Designing a minibinder against mouse RGS18

A phenylalanine sits in a loop of the target, with glutamates close by on either side, so a binder here meets an oily ring amid negative charge. The target is the RGS domain of mouse Regulator of G-protein signaling 18, and the binder is a 64-residue minibinder with three helices. Nothing here is measured in an experiment: all structures and binding outcomes are computed predictions.

Target sequence: SFDKLLSHRDGVDAFTRFLKTEFSEENIEFWVACEDFKKCKEPQQIILKAKAIYEKFIQNDAPKEVNIDFHTKEVIAKSIAQPTLHSFDTAQSRVYQLMEHDSYKRFLKSETYLHLI

Starting binder sequence: DELEREARKLMRELTKLAFDSSDDSPFVDDFYSEVRKARDEGGSLEEIIEKLKRAIEELEERIQ

Modelled complex:
Amino acid sequence: SFDKLLSHRDGVDAFTRFLKTEFSEENIEFWVACEDFKKCKEPQQIILKAKAIYEKFIQNDAPKEVNIDFHTKEVIAKSIAQPTLHSFDTAQSRVYQLMEHDSYKRFLKSETYLHLI
Amino acid sequence: DELEREARKLMRELTKLAFDSSDDSPFVDDFYSEVRKARDEGGSLEEIIEKLKRAIEELEERIQ
């Protein structure tokens, strides 16, 4: 399953390599960054990491902009001044769903995956 | 750089169109395969961008 693939370091690495061939590795990079973000315990760290994620993955013309709708971007933009550990949950879920229903299906047929198993 | 950024933008557009169509079409898979093959063979970013533009145009015609 996609959930199990992402639970293993080797699985994440292989899927990242596959997404690079499709110019879409920002999706898995964002997902991983959000998992790490949710481990933050210090308020200052939460603010700094949320801003870094927003600038790299969310704002318009971000260098690694992920594929989410305008409403989701706006909600995040309004929350970034006082972020919580849940600020990116909707976006993370959408990107996960996108990968699971699109890129993951192709990955399972790829040589990258076949060499992993 | 600018060509890499354009390629990523076009890939996001293609993926959005494919996902919104809610369709398992082998037709869409063929476009992704062409892009991957070009990348693996060391194709120029200009070539990859042209393949992406063509794929987007063909998918848009298909869903009309």

That phenylalanine is target F23, and in the starting model all three binder helices reach it. Every mutation below is in the binder, and each variant is made from, and compared with, the best design so far.

Q: Do E4I and R36T help or hurt?

A: They are predicted to hurt. Binder R36, on helix 2, lies against target F18, T21 and E22 and forms a salt bridge with E22, although it is also near the positive target R106. Binder E4, on helix 1, only grazes target F23. The variant cannot be placed reliably on the target, so its contacts are unknown, but threonine has no charge to pair with E22.

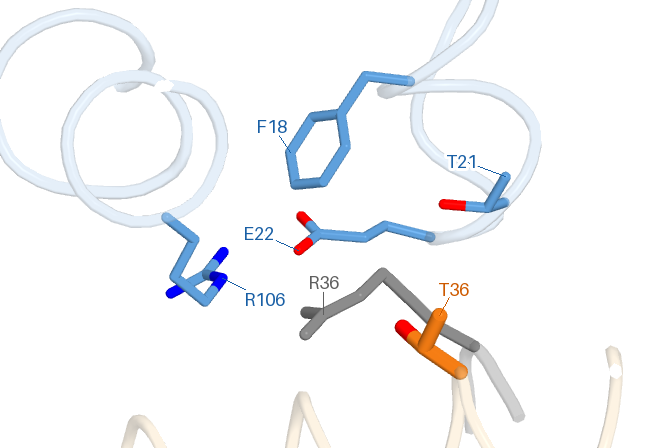
R36T beside target F18, T21, E22 and R106, with the old side chain in gray, the new one in orange and target residues in blue. Dashes in these pictures mark polar contacts in a single prediction; the description keeps to bonds found in a majority of the models.

Q: What is the expected binding outcome of F19W with R36L?

A: Likely comparable to the starting design, which stays. Binder F19, on helix 1, rests against target L98. Tryptophan enlarges that ring, while leucine removes the charge at 36. With no dependable model of the complex, contacts cannot explain the tie.

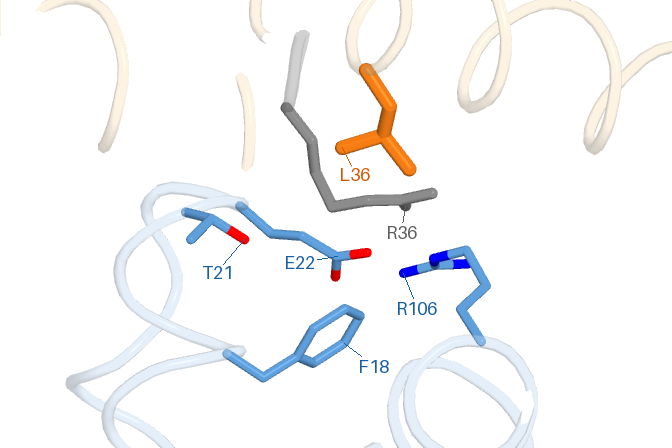
R36L with target F18, T21, E22 and R106.

Q: Are R36S and R39K likely to strengthen binding?

A: No, the predicted effect is about neutral. Binder R39, on helix 2, touches target T21 and F23 and hydrogen-bonds to the K20 backbone. Lysine keeps the charge there, whereas serine gives it up at 36. How this variant sits is uncertain, and it is not kept.

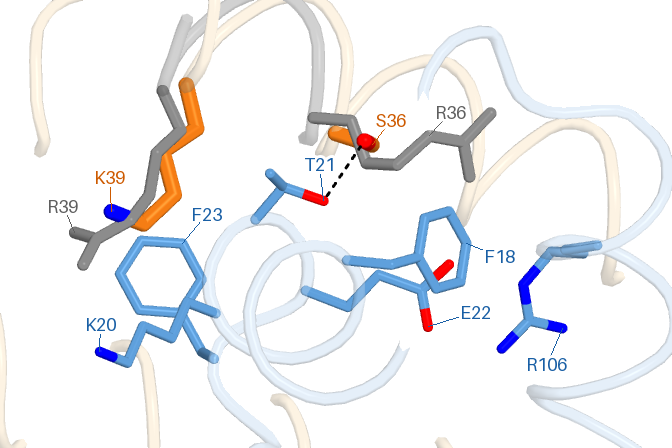
R36S and R39K with target F18, K20, T21, E22, F23 and R106.

Q: Do R5H and T15M help or hurt?

A: Neither, by the prediction. On helix 1, methionine meets target L98 as threonine did, and position 5 stays at the rim, near target P63. Binder F19 gains target R94 and Q97, and binder Y32 hydrogen-bonds to target D102. Losses may offset this: binder R8 and R39 give up hydrogen bonds to the target backbone, and binder D24 loses its salt bridge with target K105.

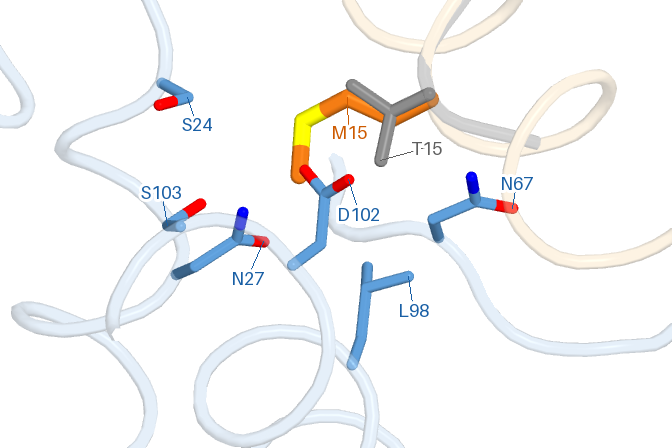
T15M with target S24, N27, N67, L98, D102 and S103.

Q: How are R36N and I48A expected to affect binding?

A: Binding is predicted to be impaired. Binder I48 reaches target F23 from helix 3. Alanine offers the ring less surface, and asparagine cannot form the salt bridge with target E22. Either loss could matter, but the new arrangement is unresolved.

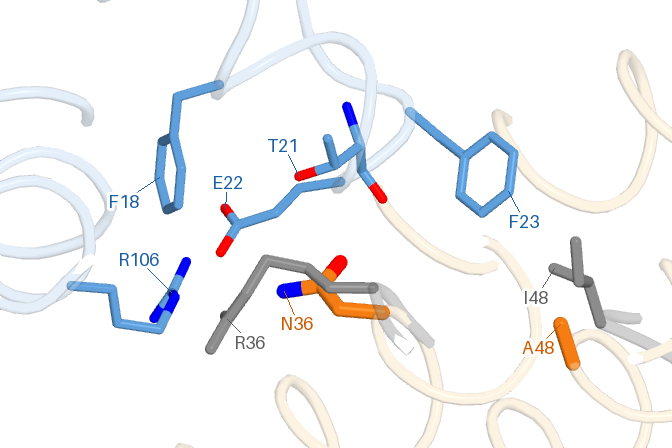
R36N and I48A with target F18, T21, E22, F23 and R106.

Q: Are R36A and R39K likely to strengthen binding?

A: No, they are predicted to weaken it. Both arginines normally touch target T21, and their replacements cannot be located with confidence. This variant differs from the neutral R36S and R39K pair only by a hydroxyl at 36, which suggests that serine is tolerated better than alanine in this setting.

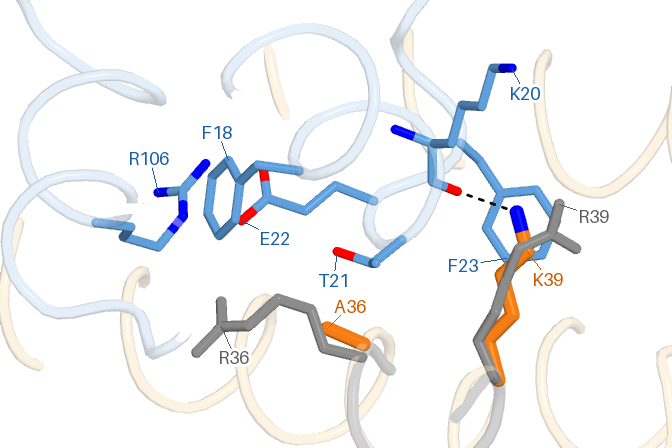
R36A and R39K with target F18, K20, T21, E22, F23 and R106.

Q: Do T15S and R39K help or hurt?

A: They hurt slightly in the prediction. Serine removes a methyl group next to target L98, and lysine removes arginine's broad tip near target K20, T21 and F23. No trustworthy placement shows which matters.

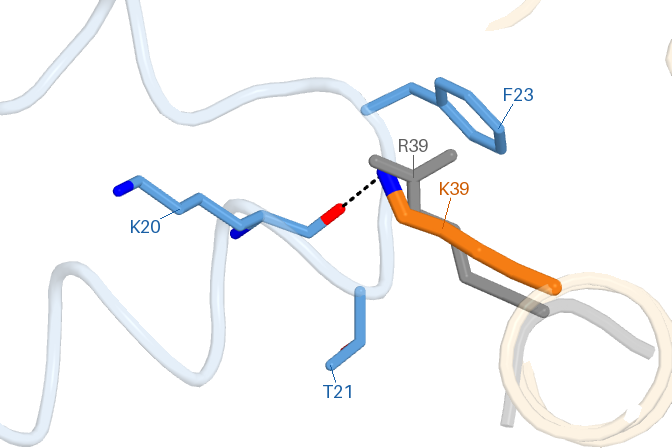
R39K with target K20, T21 and F23.

Q: What is the expected binding outcome of R5M, M11K and Y32E?

A: Likely comparable to the starting design, still the best so far. Binder M11, on helix 1, touches target E22 and F23, Y32 on helix 2 leans on target R106, and R5 is peripheral. The new lysine and glutamate could trade packing for charge pairing, but the model is too uncertain to show it.

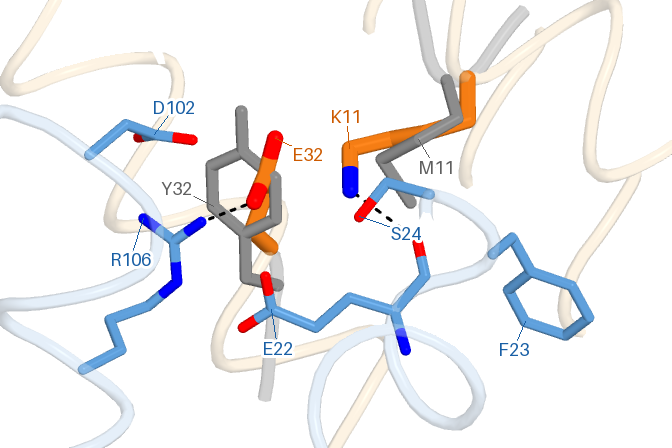
M11K and Y32E with target E22, F23, S24, D102 and R106.

Q: Are F19Y and R39K likely to strengthen binding?

A: Yes, the prediction improves, and both are carried forward. Binder Y19 keeps target L98 and also reaches H101, plausibly because a ring with a polar tip suits a leucine beside a histidine. Binder K39 still touches target T21 and F23, without the hydrogen bond to K20. Tyrosine is the tempting explanation, but neither mutation is tested alone.

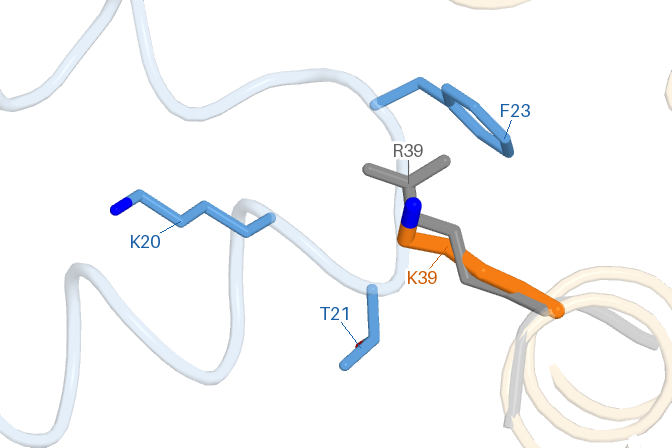
R39K with target K20, T21 and F23.

Q: Do T15N, K16R and K39H help or hurt?

A: Neither, as computed, so they are not kept. Binder N15 leaves target L98 and only brushes S24, N67 and R106. Position 16, on helix 1, still skims target N67, and H39 preserves the contacts with target T21 and F23. Binder R5 and Y19 gain hydrogen bonds to the target's D61 backbone and R94, respectively. Perhaps balancing these, binder A7 and M11 lose F23, Y19 loses target H101, and binder E4 nears the like-charged target E25.

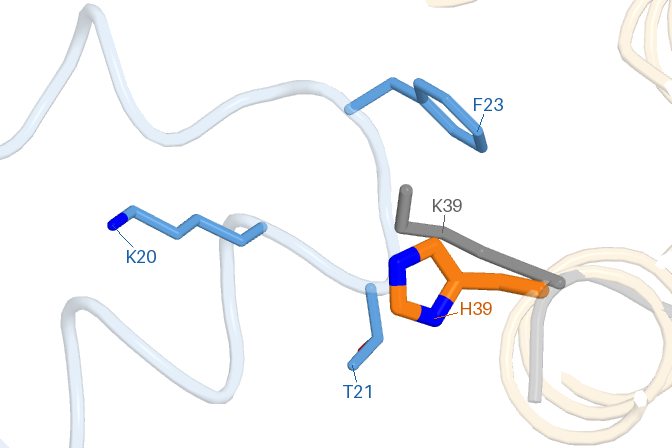
K39H with target K20, T21 and F23.

Q: How are Y19H and Y32E expected to affect binding?

A: It is predicted to be greatly impaired. The variant replaces the tyrosine against target L98 and H101 and the one against target R106, and it finds no convincing position. Y32E appeared in a neutral variant earlier, which casts suspicion on Y19H, although the accompanying mutations differ.

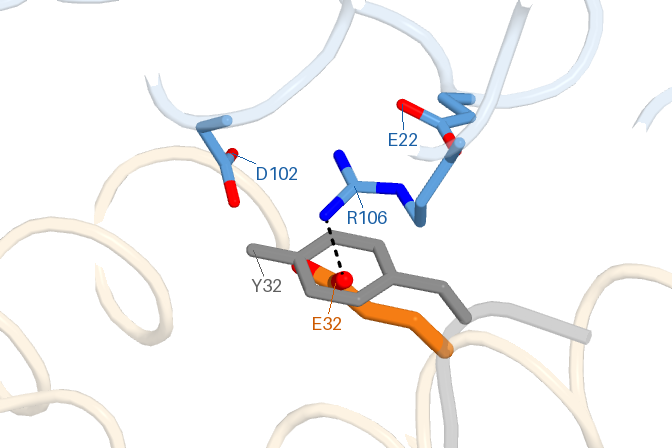
Y32E with target E22, D102 and R106.

Q: Are T15S and R36A likely to strengthen binding?

A: No, they are predicted to weaken it greatly. Serine trims the side chain facing target L98, and alanine removes most of the one spanning target F18, T21 and E22. The second is the larger chemical change, but there are no reliable new contacts to confirm a cause.

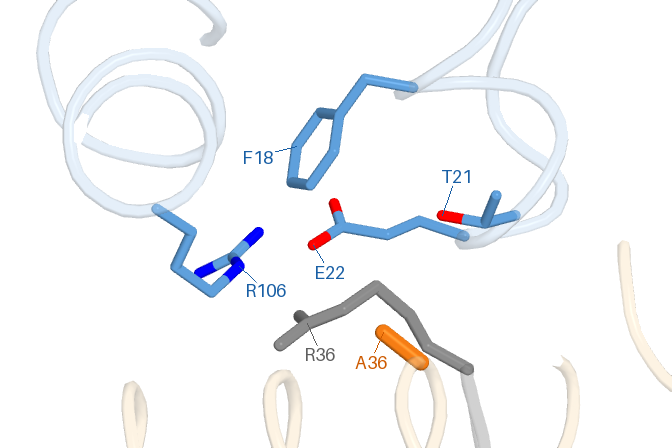
R36A with target F18, T21, E22 and R106.

Q: Do A7V and A55G help or hurt?

A: They are predicted to help, and both join the best design so far. Position 7, on helix 1, touches target F23 before and after, and the larger valine may fit the ring more snugly. Meanwhile binder M11 loses F23, and binder R12 loses its hydrogen bond to the target E65 backbone. Position 55, on helix 3, has no lasting contact with the target, though it could act through the fold.

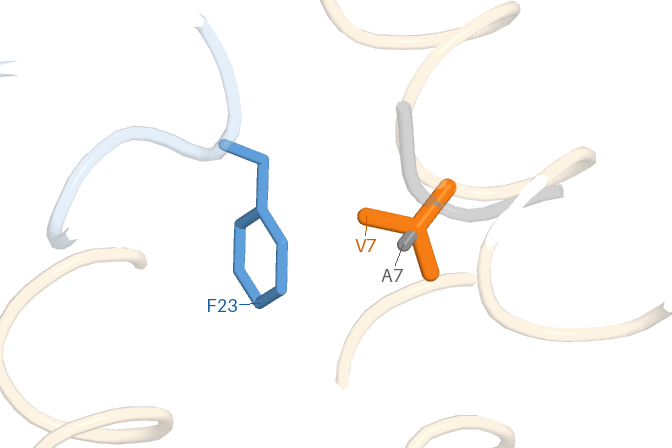
A7V with target F23.

Q: What is the expected binding outcome of R8Y with K39E?

A: Likely impaired. Binder R8, on helix 1, forms salt bridges with target E25 and E26 and hydrogen-bonds to the F23 backbone. Tyrosine lies against F23 and E25 and hydrogen-bonds to E25, but has no charge. Binder E39 keeps F23 and loses target T21. Binder M11 regains F23, while R12 loses its salt bridge with target E65 and its packing against E65 and N67. Less positive charge probably suits this acidic patch poorly.

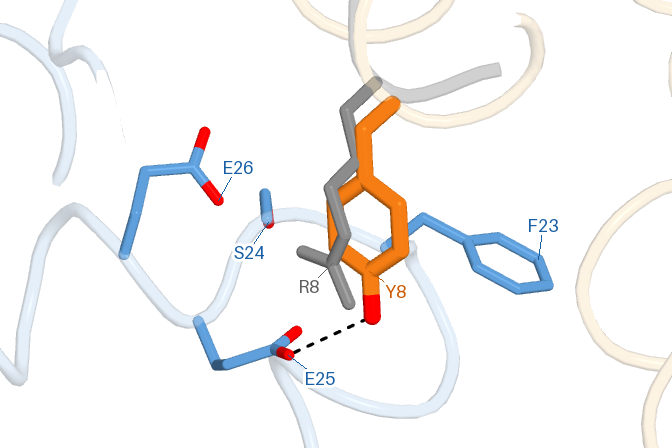
R8Y with target F23, S24, E25 and E26.

Q: Are T15S, K16Q and D40G likely to strengthen binding?

A: Yes, stronger binding is predicted, and all three are kept. Binder S15 exchanges contact with target L98 for a hydrogen bond to D102, a natural pairing of hydroxyl and carboxylate. Binder Q16 only brushes target N67 and L98, and position 40, on helix 2, makes no consistent contact. The new bond may contribute, but T15S also appeared in losing variants and cannot take sole credit.

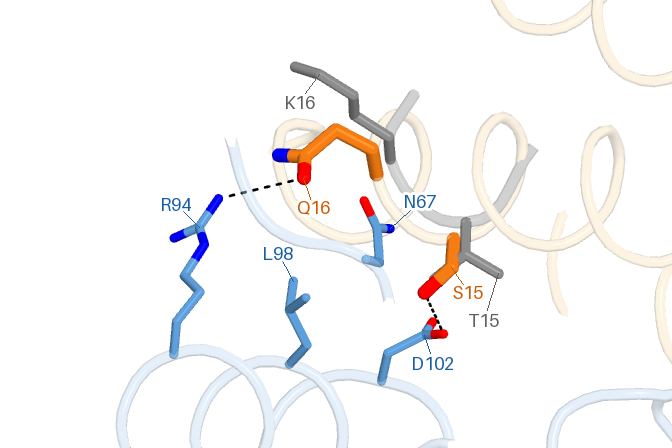
T15S and K16Q with target N67, R94, L98 and D102.

Q: Do R36A, K51I and R62E help or hurt?

A: They hurt badly in the prediction. Binder A36 just grazes target T21, losing F18 and the E22 salt bridge. Binder Y19 loses target H101, and K39 touches target K20 but loses the backbone hydrogen bond it had recovered there. New contacts from binder Q16 to target N67 and binder D29 to target R106 apparently cannot compensate. Positions 51 and 62, on helix 3, lie outside the interface, so R36A is the likeliest cause.

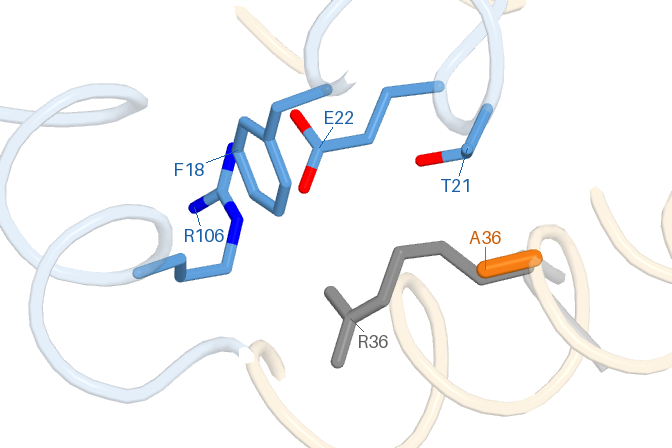
R36A with target F18, T21, E22 and R106.

Q: How are R36A and E60R expected to affect binding?

A: A large impairment is predicted. Binder A36 retains only target T21, and position 60, on helix 3, does not engage the target. Binder D29 and K39 shift as in the previous variant, and L45 on helix 3 loses target F23. A similar drop with a different companion mutation points again to R36A.

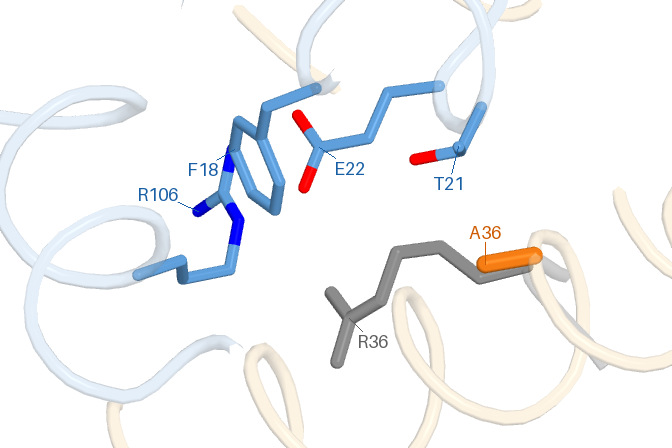
R36A with target F18, T21, E22 and R106.

Q: Are R5L and R36S likely to strengthen binding?

A: No, much weaker binding is predicted. Binder S36 hydrogen-bonds to the target T21 backbone but reaches neither F18 nor E22, and L5 stays marginal by target P63. Binder Y19 swaps target H101 for R94, and Q16 gains a hydrogen bond to target N67. In this design, a short polar side chain seems a poor substitute for arginine.

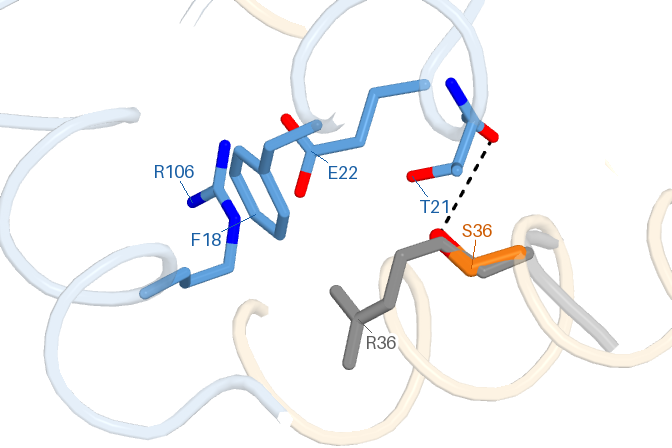
R36S with target F18, T21, E22 and R106.

Q: Do E2A and R36A help or hurt?

A: They are predicted to hurt greatly. Position 2, on helix 1, has no stable contact either way. Binder A36 merely skims target T21, and although Y19 gains target R94, the lost packing and salt bridge at 36 probably outweigh that.

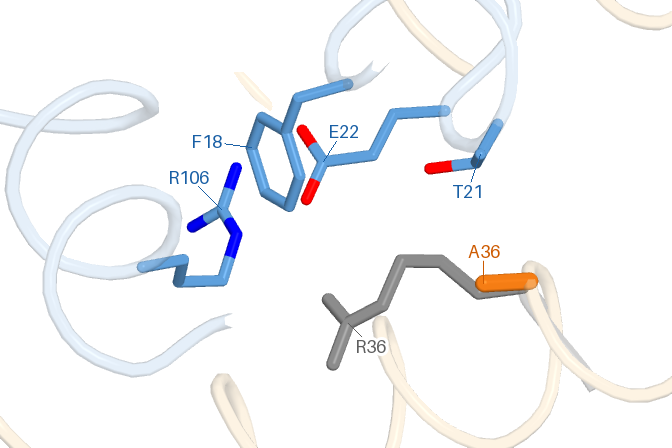
R36A with target F18, T21, E22 and R106.

The best design overall carries A7V, T15S, K16Q, F19Y, R39K, D40G and A55G. It is predicted to bind far better than the starting design, with moderate confidence in the modelled interface.

Final binder sequence: DELEREVRKLMRELSQLAYDSSDDSPFVDDFYSEVRKAKGEGGSLEEIIEKLKRGIEELEERIQ

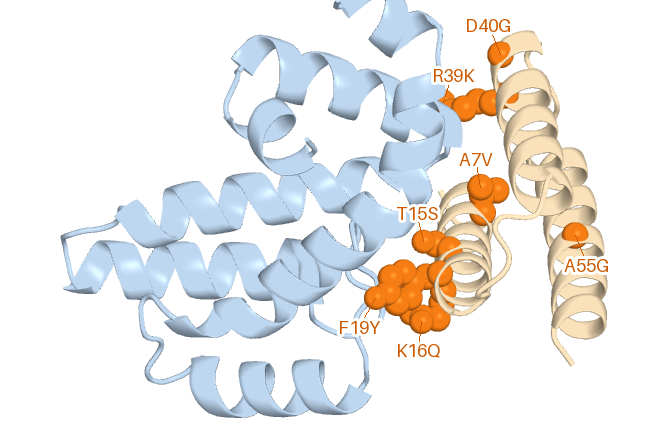
The final complex, with the target in pale blue, the binder in pale orange and side chains that differ from the start as orange spheres.

The predictions favor a nonpolar cradle for target F23, built from binder V7, V35, L45 and I48 together with R8 and K39. Around it, they favor long positive side chains facing the target's glutamates: R8 at E25 and E26, R12 at E65, and R36 at E22. Farther along, the favored design offers a small hydroxyl at 15 to target D102, tyrosine at 19 to target L98 and H101, tyrosine at 32 to target E22 and R106, and aspartate at 29 to target K109. These preferences are inferences, since mutations come in groups and positions 12, 29, 35 and 45 are never varied.

Above all, the predictions argue against shortening binder R36. Two variants of the starting design tolerate its replacement, but every variant that removes it from an improved design fares far worse. With less certainty, they also disfavor alanine at 48, histidine at 19, and the loss of positive charge at 8 and 39 together.